Stepwise mutation of a nanobody against a polyketide cyclase/dehydrase/lipid transport protein

Target sequence, possibly one domain of the full protein: MTEQDFALRYDRWFLPFSVPLGLGPRRARIRLAAGALEVRMGWAFRARIPLDAIRTAAPAPGRVTGWGVHGFAGDWLVNGSARGLVRLEVDPAASARMMGIPVPLRRLRLSVTDPAAFVAAVRSVA

Starting nanobody (VHH), the binder: QVQLQESGGGLVQPGGSLRLSCAASGLTSSIYAMSWYRQAPGKERELVATTFSIGGSTQYADSVKGRFTISRDNAKNTVSLQMNSLKPEDTAVYYCNLFELIGPWLYPYWGQGTQVTVSS

Modelled complex:
């Protein structure tokens, strides 16, 4: 089994705001391992997504209205950047935690430093 | 809607001073930080100075340390930038920026900008 780590993308101007909140890159993780995709942004978001639940993975360029963790009704955005956005569709819904509270996860957008490599890696194992 | 109104820009000779001001209205949540950015023609927008709401800490770009001072009036939700010893390279449009914080989500708001021109 091969573990692969990917970096959550952070805009340079956003870094000094993310670190004091505990949401900076050293407390972030995107890891493909052991039949699951693990996603974490500091204290605010944590998810373990079974690979067999990932239906699609694709680049999803578009505008974002803010930075950090935002979501509603199973649709979550976890970003440090407006660039490098990828979208995952998850069925059945995975379990995630937002600020420690269990929430369903059906669609996830992430800002990723290397979105093409990430999408290729997820597609190869899902 | 959060609105930011900048004022205080203008034309000044090298070595002169200007004071920029920015008033925030329409806030729906807590202010995390207020900042000044600037953008010179042909260059990317750069952070000049930031003041954080918690603890009142400040940060400055190296190019302005010792010359510029950011200050905040919490009662008025106003941030100011005192700019001393101005140089031609300080010429730029200066933008007020504010982050509202809702849980783990930061919402940035921008002013329309005020022109600062330093020319002899």
């Amino acid at each position: 089994m091969t573990e692969q780590d990917f970096a959550l993308r952070y805009d340079r101007w956003f870094l000094p705001f993310s670190v004091p909140l505990g949401l900076g890159p050293r407390r972030a993780r995107i890891r493909l391992a052991a039949g699951a995709l693990e996603v974490r942004m500091g204290w605010a978001f944590r998810a373990r997504i079974p690979l067999d639940a990932i239906r699609t993975a694709a680049p999803a360029p578009g505008r974002v209205t803010g930075w950090g963790v935002h979501g509603f009704a199973g649709d979550w955005l976890v970003n440090g950047s407006a660039r490098g956005l990828v979208r995952l569709e998850v069925d059945p819904a995975a379990s995630a935690r937002m600020m420690g509270i269990p929430v369903p996860l059906r669609r996830l957008r992430l800002s990723v430093t290397d979105p093409a490599a990430f999408v290729a890696a997820v597609r190869s194992v899902a | 809607q959060v609105q930011l109104q900048e004022s205080g820009g203008g034309l000044v000779q090298p070595g002169g001073s200007l004071r920029l001001s920015c008033a925030a209205s329409g806030l729906t949540s807590s202010i995390y930080a207020m900042s000044w950015y600037r953008q010179a023609p042909g260059k990317e927008r750069e952070l000049v100075a930031t003041t954080f709401s918690i603890g009142g800490s400040t940060q400055y770009a190296d190019s302005v340390k010792g010359r510029f001072t950011i200050s905040r009036d919490n009662a008025k939700n106003t941030v100011s930038l005192q700019m001393n010893s101005l140089k031609p390279e300080d010429t730029a449009v200066y933008y007020c920026n504010l982050f509202e914080l809702i849980g783990p989500w930061l919402y940035p708001y921008w002013g329309q900008g005020t022109q600062v021109t330093v020319s002899s």

The site comprised a largely hydrophobic helical stretch of the target, including W13, F14, P16, F17 and L21, and a neighboring region around W43 and T65 to H70. The binder's CDR1 and CDR2 lay against target F17, while CDR3 spanned both regions. Residues are numbered sequentially along each chain, without an antibody numbering scheme. Every structure and outcome here was computed, not measured. Each step was compared with the working design, the best obtained up to that point.

Step 1 changed F to M at position 99 and L to F at position 106, both in CDR3. Binder F99 had rested on target W13 and F17, and L106 on target F14 and L21. The calculation strongly favored the pair, which gave the new working design. Binder M99 kept both partners, while F106 added target F17, L23 and W67 and retained a backbone hydrogen bond with W67. Binder Y37 gained packing and a hydrogen bond at target W13, although binder L101 loosened from target L21. The larger ring at 106 probably filled the hydrophobic hollow better, but neither mutation was tested alone.

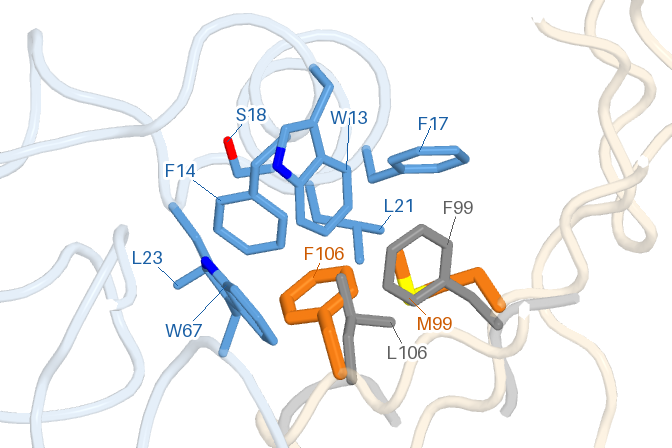
L106F and F99M near target W13, F14, F17, L21, L23 and W67, with old side chains gray, new ones orange and target residues blue. The close-ups each come from a single predicted structure, whose polar contacts are dashed; the discussion ignores those that don't recur across predictions.

Step 2 made three CDR3 mutations: E to L at position 100, I to R at position 102 and P to A at position 104. Only P104 had steady contacts, with target W43, A44, V69, M98 and M99. The result was superior by the score, and all three were carried forward. A104 kept just target W43 and a backbone hydrogen bond with V69, and L100 and R102 made no lasting contact. Binder E44 gained a salt bridge with target R12, and binder N97 met target F17, so the benefit may have come from a small repositioning.

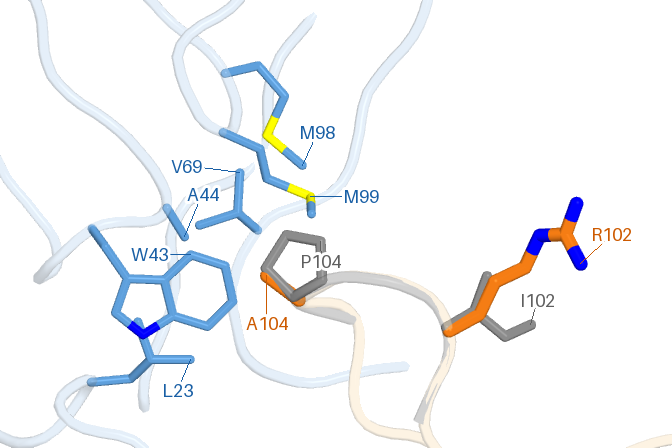
P104A and I102R, with target W43, A44, V69, M98 and M99.

Step 3 introduced S to R at position 35 in CDR1 and T to Y at position 50 in CDR2, where both residues had grazed target F17. This was predicted to impair binding severely. R35 reached target W13 and F17, and Y50 reached P16 and F17, but binder Y37 lost its hydrogen bond and packing there. The bulkier side chains may have crowded it off the helix.

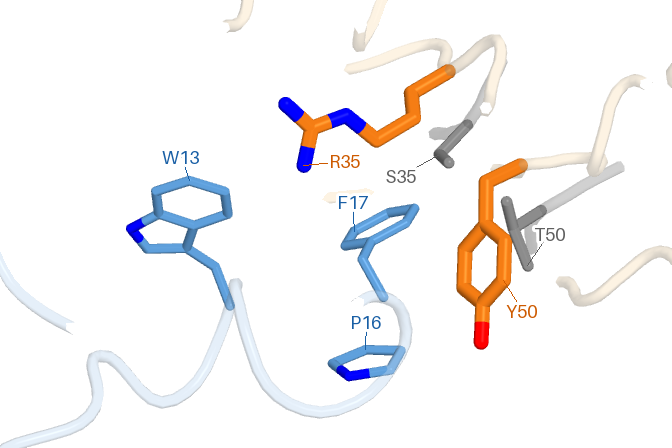
S35R and T50Y, with target W13, P16 and F17.

Step 4 combined F to P at position 52 in CDR2 with A to T at position 104. F52 had brushed target P16 and P20, and A104 had lain against target W43. The calculation disfavored the variant. T104 added target A44, M99 and another hydrogen bond to V69, but P52 had no steady partner. Binder Y32 lost its hydrogen bond to target F17, and binder A33 its packing there, suggesting that proline disturbed the adjacent CDR1.

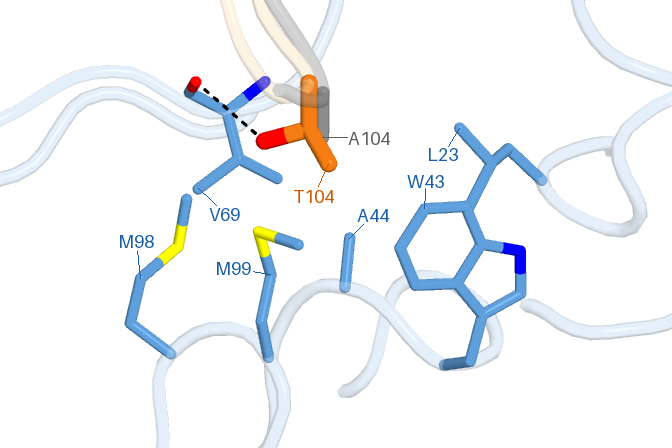
A104T, with target W43, A44, V69 and M99.

In step 5, CDR3 received L to G at position 101 and G to P at position 103. L101 had been in slight contact with target L21, and G103 with target W43 and M99. The variant was far inferior by the score. G101 lost its contact, P103 only skimmed target M99, and binder N97 and F106 came away from target F17. Moving a glycine and adding a rigid proline probably reshaped the loop.

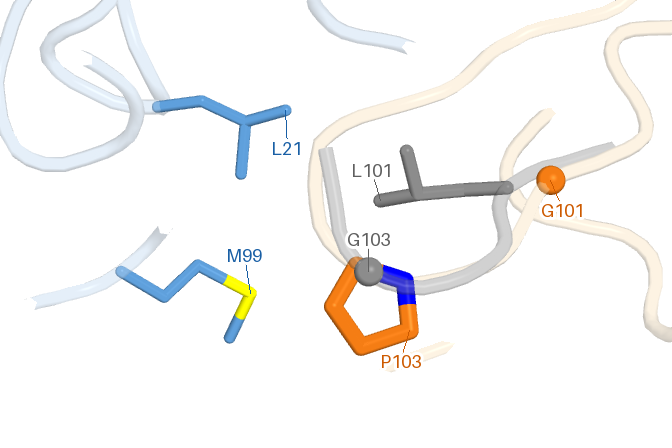
G103P and L101G, with target L21 and M99.

Step 6 paired F to V at position 52 with Y to S at position 107 in CDR3. F52 had lightly touched target P16 and P20, and Y107 target T65. A large loss of binding was predicted. V52 made no steady contact, and S107 still grazed target T65. So small a change in contacts did not explain the outcome, though either ring may have supported the binder's own loops.

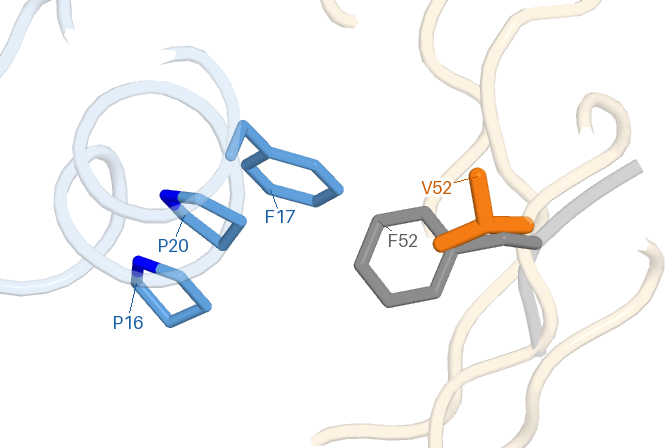
F52V, with target P16, F17 and P20.

Step 7 tested N to Y at position 97 and P to I at position 108, at the ends of CDR3. N97 had contacted target F17, and P108 target W13 and W67. These mutations were strongly disfavored by the calculation. Y97 added target W13 and I108 kept both tryptophans, but binder Y37 and F106 lost target F17, and binder M99 lost target W13. Extra bulk seems to have displaced established packing.

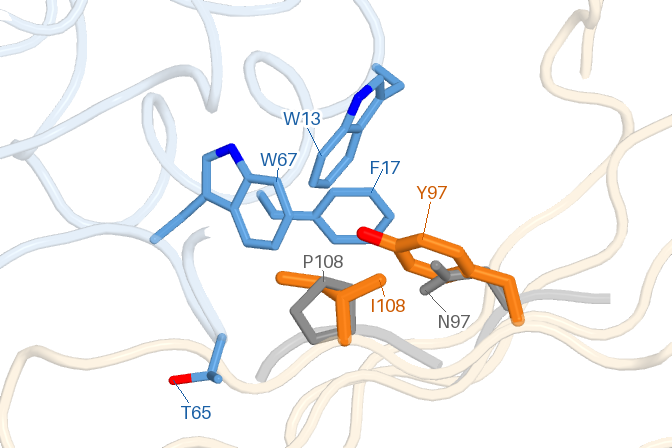
P108I and N97Y, with target W13, F17 and W67.

Step 8 made A to K at position 104 and P to K at position 108. A104 had sat against target W43, and P108 against target W13 and W67. By the score, the variant was much inferior to the working design. No reliable binding arrangement emerged, possibly because two charges were hard to accommodate on largely nonpolar surfaces.

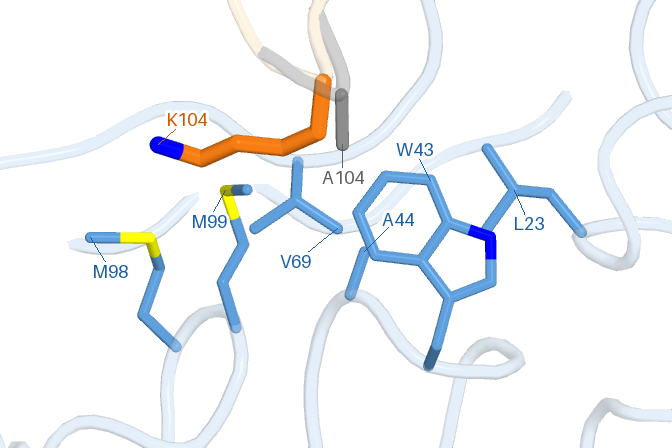
A104K, with target W43, A44, V69, M98 and M99.

Step 9 changed T to I at position 28 and S to N at position 30, two CDR1 residues without steady target contacts. The pair was predicted to improve binding and entered the working design. Neither new residue engaged the target, so the contacts offered no explanation; an effect on the shape of CDR1 was one possibility.

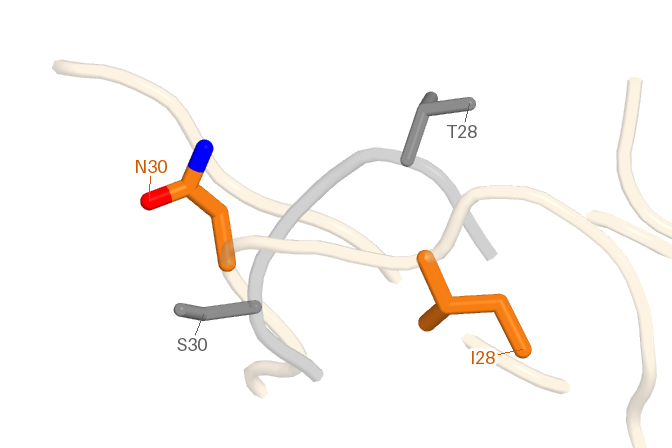
T28I and S30N, with no target residue near enough to be drawn.

Step 10 introduced Y to W at position 32 in CDR1 and F to E at position 52. Y32 had packed against target F17 and L21 and hydrogen-bonded to the F17 backbone, while F52 had skimmed target P16, F17 and P20. The score placed this variant below the working design. W32 preserved the packing but not the hydrogen bond, and E52 had no steady contact. Losing the hydroxyl, or placing a charge beside nonpolar residues, could have been responsible.

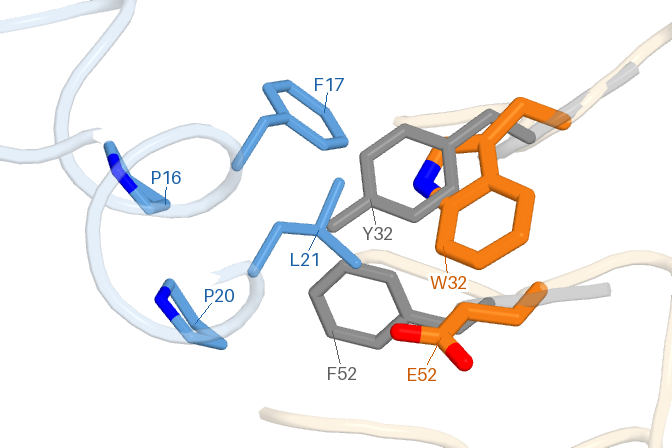
Y32W and F52E, with target P16, F17, P20 and L21.

Step 11 combined T to V at position 50, which grazed target F17, with A to Y at position 104, which touched target W43. The calculation had no clear preference, and the working design was retained. V50 behaved like threonine. Y104 exchanged target W43 for L23, A44 and M99, keeping its backbone hydrogen bond, and binder W105 gained contacts with target W67 to V69. Position 104 apparently had room for a large ring, though the added contacts brought no net benefit.

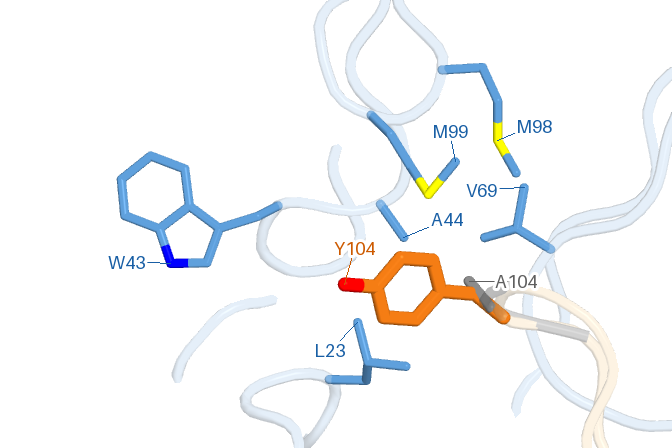
A104Y, with target L23, W43, A44, V69 and M99.

Step 12 made G to L at position 103 and A to R at position 104. G103 had lain loosely by target W43 and M99, and A104 against W43. Binding was predicted to be greatly impaired. The complex could not be modelled with confidence. The loop may have needed glycine's flexibility, or arginine, like lysine earlier, may have suited this nonpolar patch poorly.

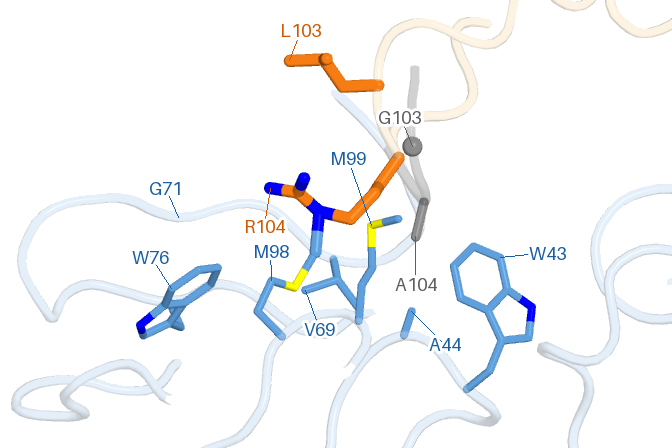
A104R and G103L, with target W43, A44, V69, M98 and M99.

Step 13 joined S to Q at position 35, G to R at position 103 and F to Y at position 106. S35 had brushed target F17, G103 had brushed target W43 and M99, and F106 had nestled among target F14, F17, L21, L23 and W67. The calculation heavily disfavored the set. It yielded no dependable placement of the binder. All three mutations put larger, more polar groups near hydrophobic residues, and their effects could not be separated.

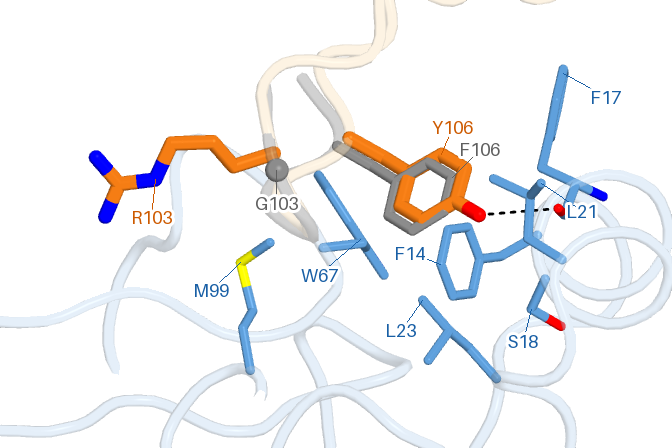
F106Y and G103R, with target F14, F17, L21, L23, W67 and M99.

Step 14 again used F to Y at position 106, in the hydrophobic hollow, now with T to P at position 50, at the edge of target F17. This variant was far inferior by the score. Y106 kept all of phenylalanine's partners and added a hydrogen bond to the target F17 backbone, while P50 lost contact. The contacts did not account for so large a decline. Burying a hydroxyl may have been costly, or proline may have distorted the strand entering CDR2.

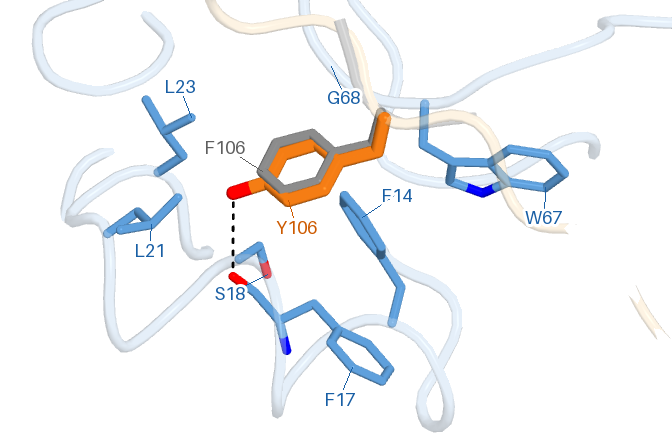
F106Y, with target F14, F17, L21, L23 and W67.

Step 15 comprised Y to I at position 32, S to N at position 35 and Q to D at position 59 in CDR2. Y32 had held target F17 and L21, whereas S35 and Q59 had only grazed target F17 and P16, respectively. The mutations were predicted to impair binding. I32 barely reached target F17 and formed no hydrogen bond, and D59 had no steady partner. N35 pressed on target F17, but binder Y37 and F106 withdrew from it, so weaker packing around that ring was a likely cause.

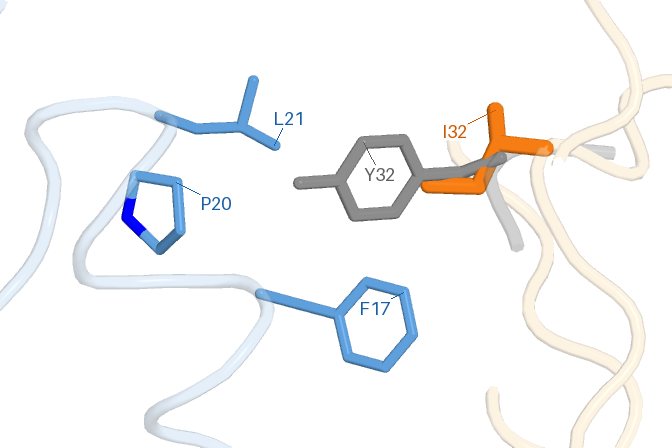
Y32I, with target F17, P20 and L21.

Step 16 tested S to R at position 35 with L to Y at position 101, replacing light contacts with target F17 and L21, respectively. The pair was strongly disfavored by the calculation. No credible complex was obtained. As in step 3, a long, charged side chain at 35 may have fitted poorly beside the target's aromatic rings, although Y101 could have contributed.

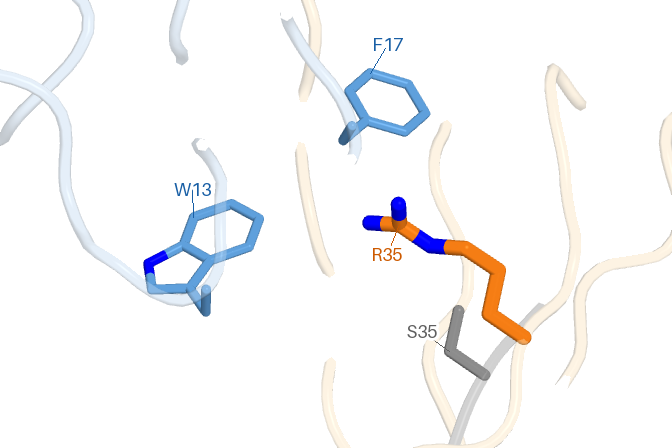
S35R, with target W13 and F17.

Step 17 made F to R at position 106 and Y to S at position 107. F106 had filled the hollow between the target helix and W67, and Y107 had skimmed target T65. The score was far inferior to that of the working design. The binder found no well-defined position, as might be expected with a charge directed into a hydrophobic pocket, though S107 had also appeared in the unfavorable step 6.

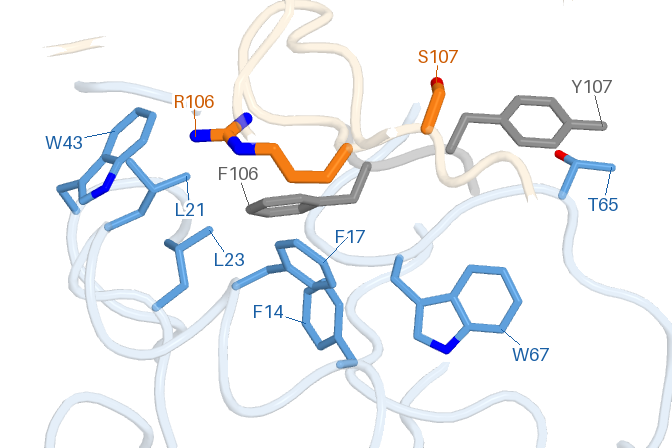
F106R and Y107S, with target F14, F17, L21, L23, T65 and W67.

Step 18 combined F to L at position 106, restoring the starting residue in that hollow, with Y to S at position 107, beside target T65. A severe impairment of binding was predicted. L106 kept target F14, L21 and the backbone hydrogen bond with W67, but no longer packed against F17, L23 or W67. S107 still grazed target T65. Poorer filling of the pocket was a plausible cause, but the loss of Y107 may also have mattered.

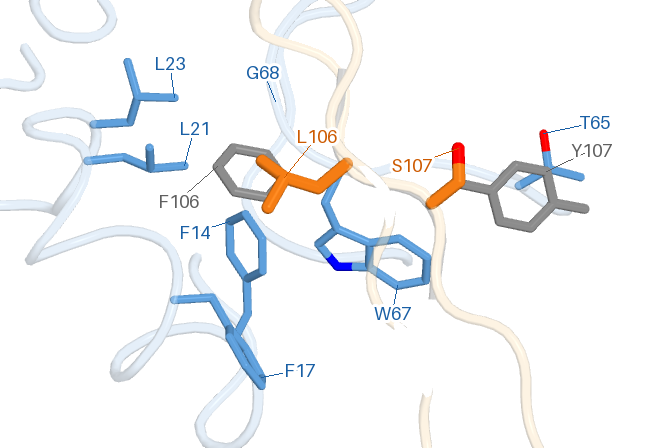
F106L and Y107S, with target F14, F17, L21, L23, T65 and W67.

The best design overall came from step 9 and carried the mutations of steps 1, 2 and 9. It was far superior to the starting design by the score, and its interface was predicted with confidence.

Final sequence: QVQLQESGGGLVQPGGSLRLSCAASGLISNIYAMSWYRQAPGKERELVATTFSIGGSTQYADSVKGRFTISRDNAKNTVSLQMNSLKPEDTAVYYCNLMLLRGAWFYPYWGQGTQVTVSS

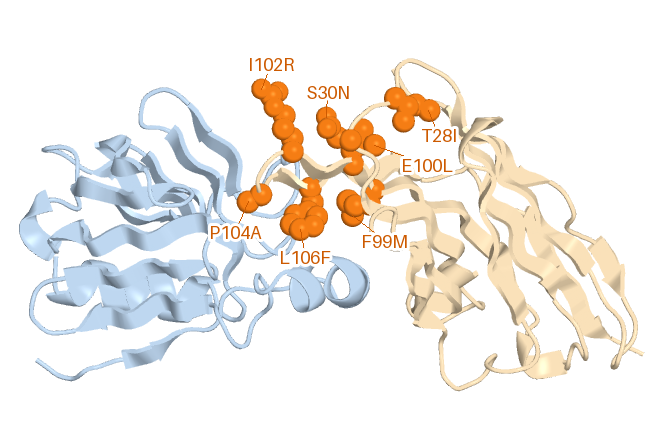
The final complex, with the target pale blue, the binder pale orange and side chains that differ from the start as orange spheres.

The predictions favored a binder that closely surrounded the target's exposed aromatic residues. Phenylalanine at binder position 106 filled the pocket of target F14, F17, L21, L23 and W67, and variants with leucine, tyrosine or arginine there were all inferior. Flexible, nonpolar binder M99 covered target W13 and F17, while binder Y32 and Y37 combined ring packing with hydrogen bonds to the target backbone. Binder A33 and N97 completed the packing around target F17, and binder P108 and W110 that around target W13. The backbones of binder residues 104 and 106 paired with target V69 and W67, binder W105 lay along target T65, G66 and H70, and binder E44 supplied a salt bridge to target R12.

The calculations also favored keeping a small residue at binder position 35, glycine at 103, and the rings of F52 and Y107 despite their slight contacts. Position 104 accepted alanine or tyrosine. The changes to avoid, by these predictions, were positive charges at 35, 104, 106 or 108, added bulk at 35 or 97, and new prolines at 50, 52 or 103. Because mutations were always made in groups, these preferences remained inferences.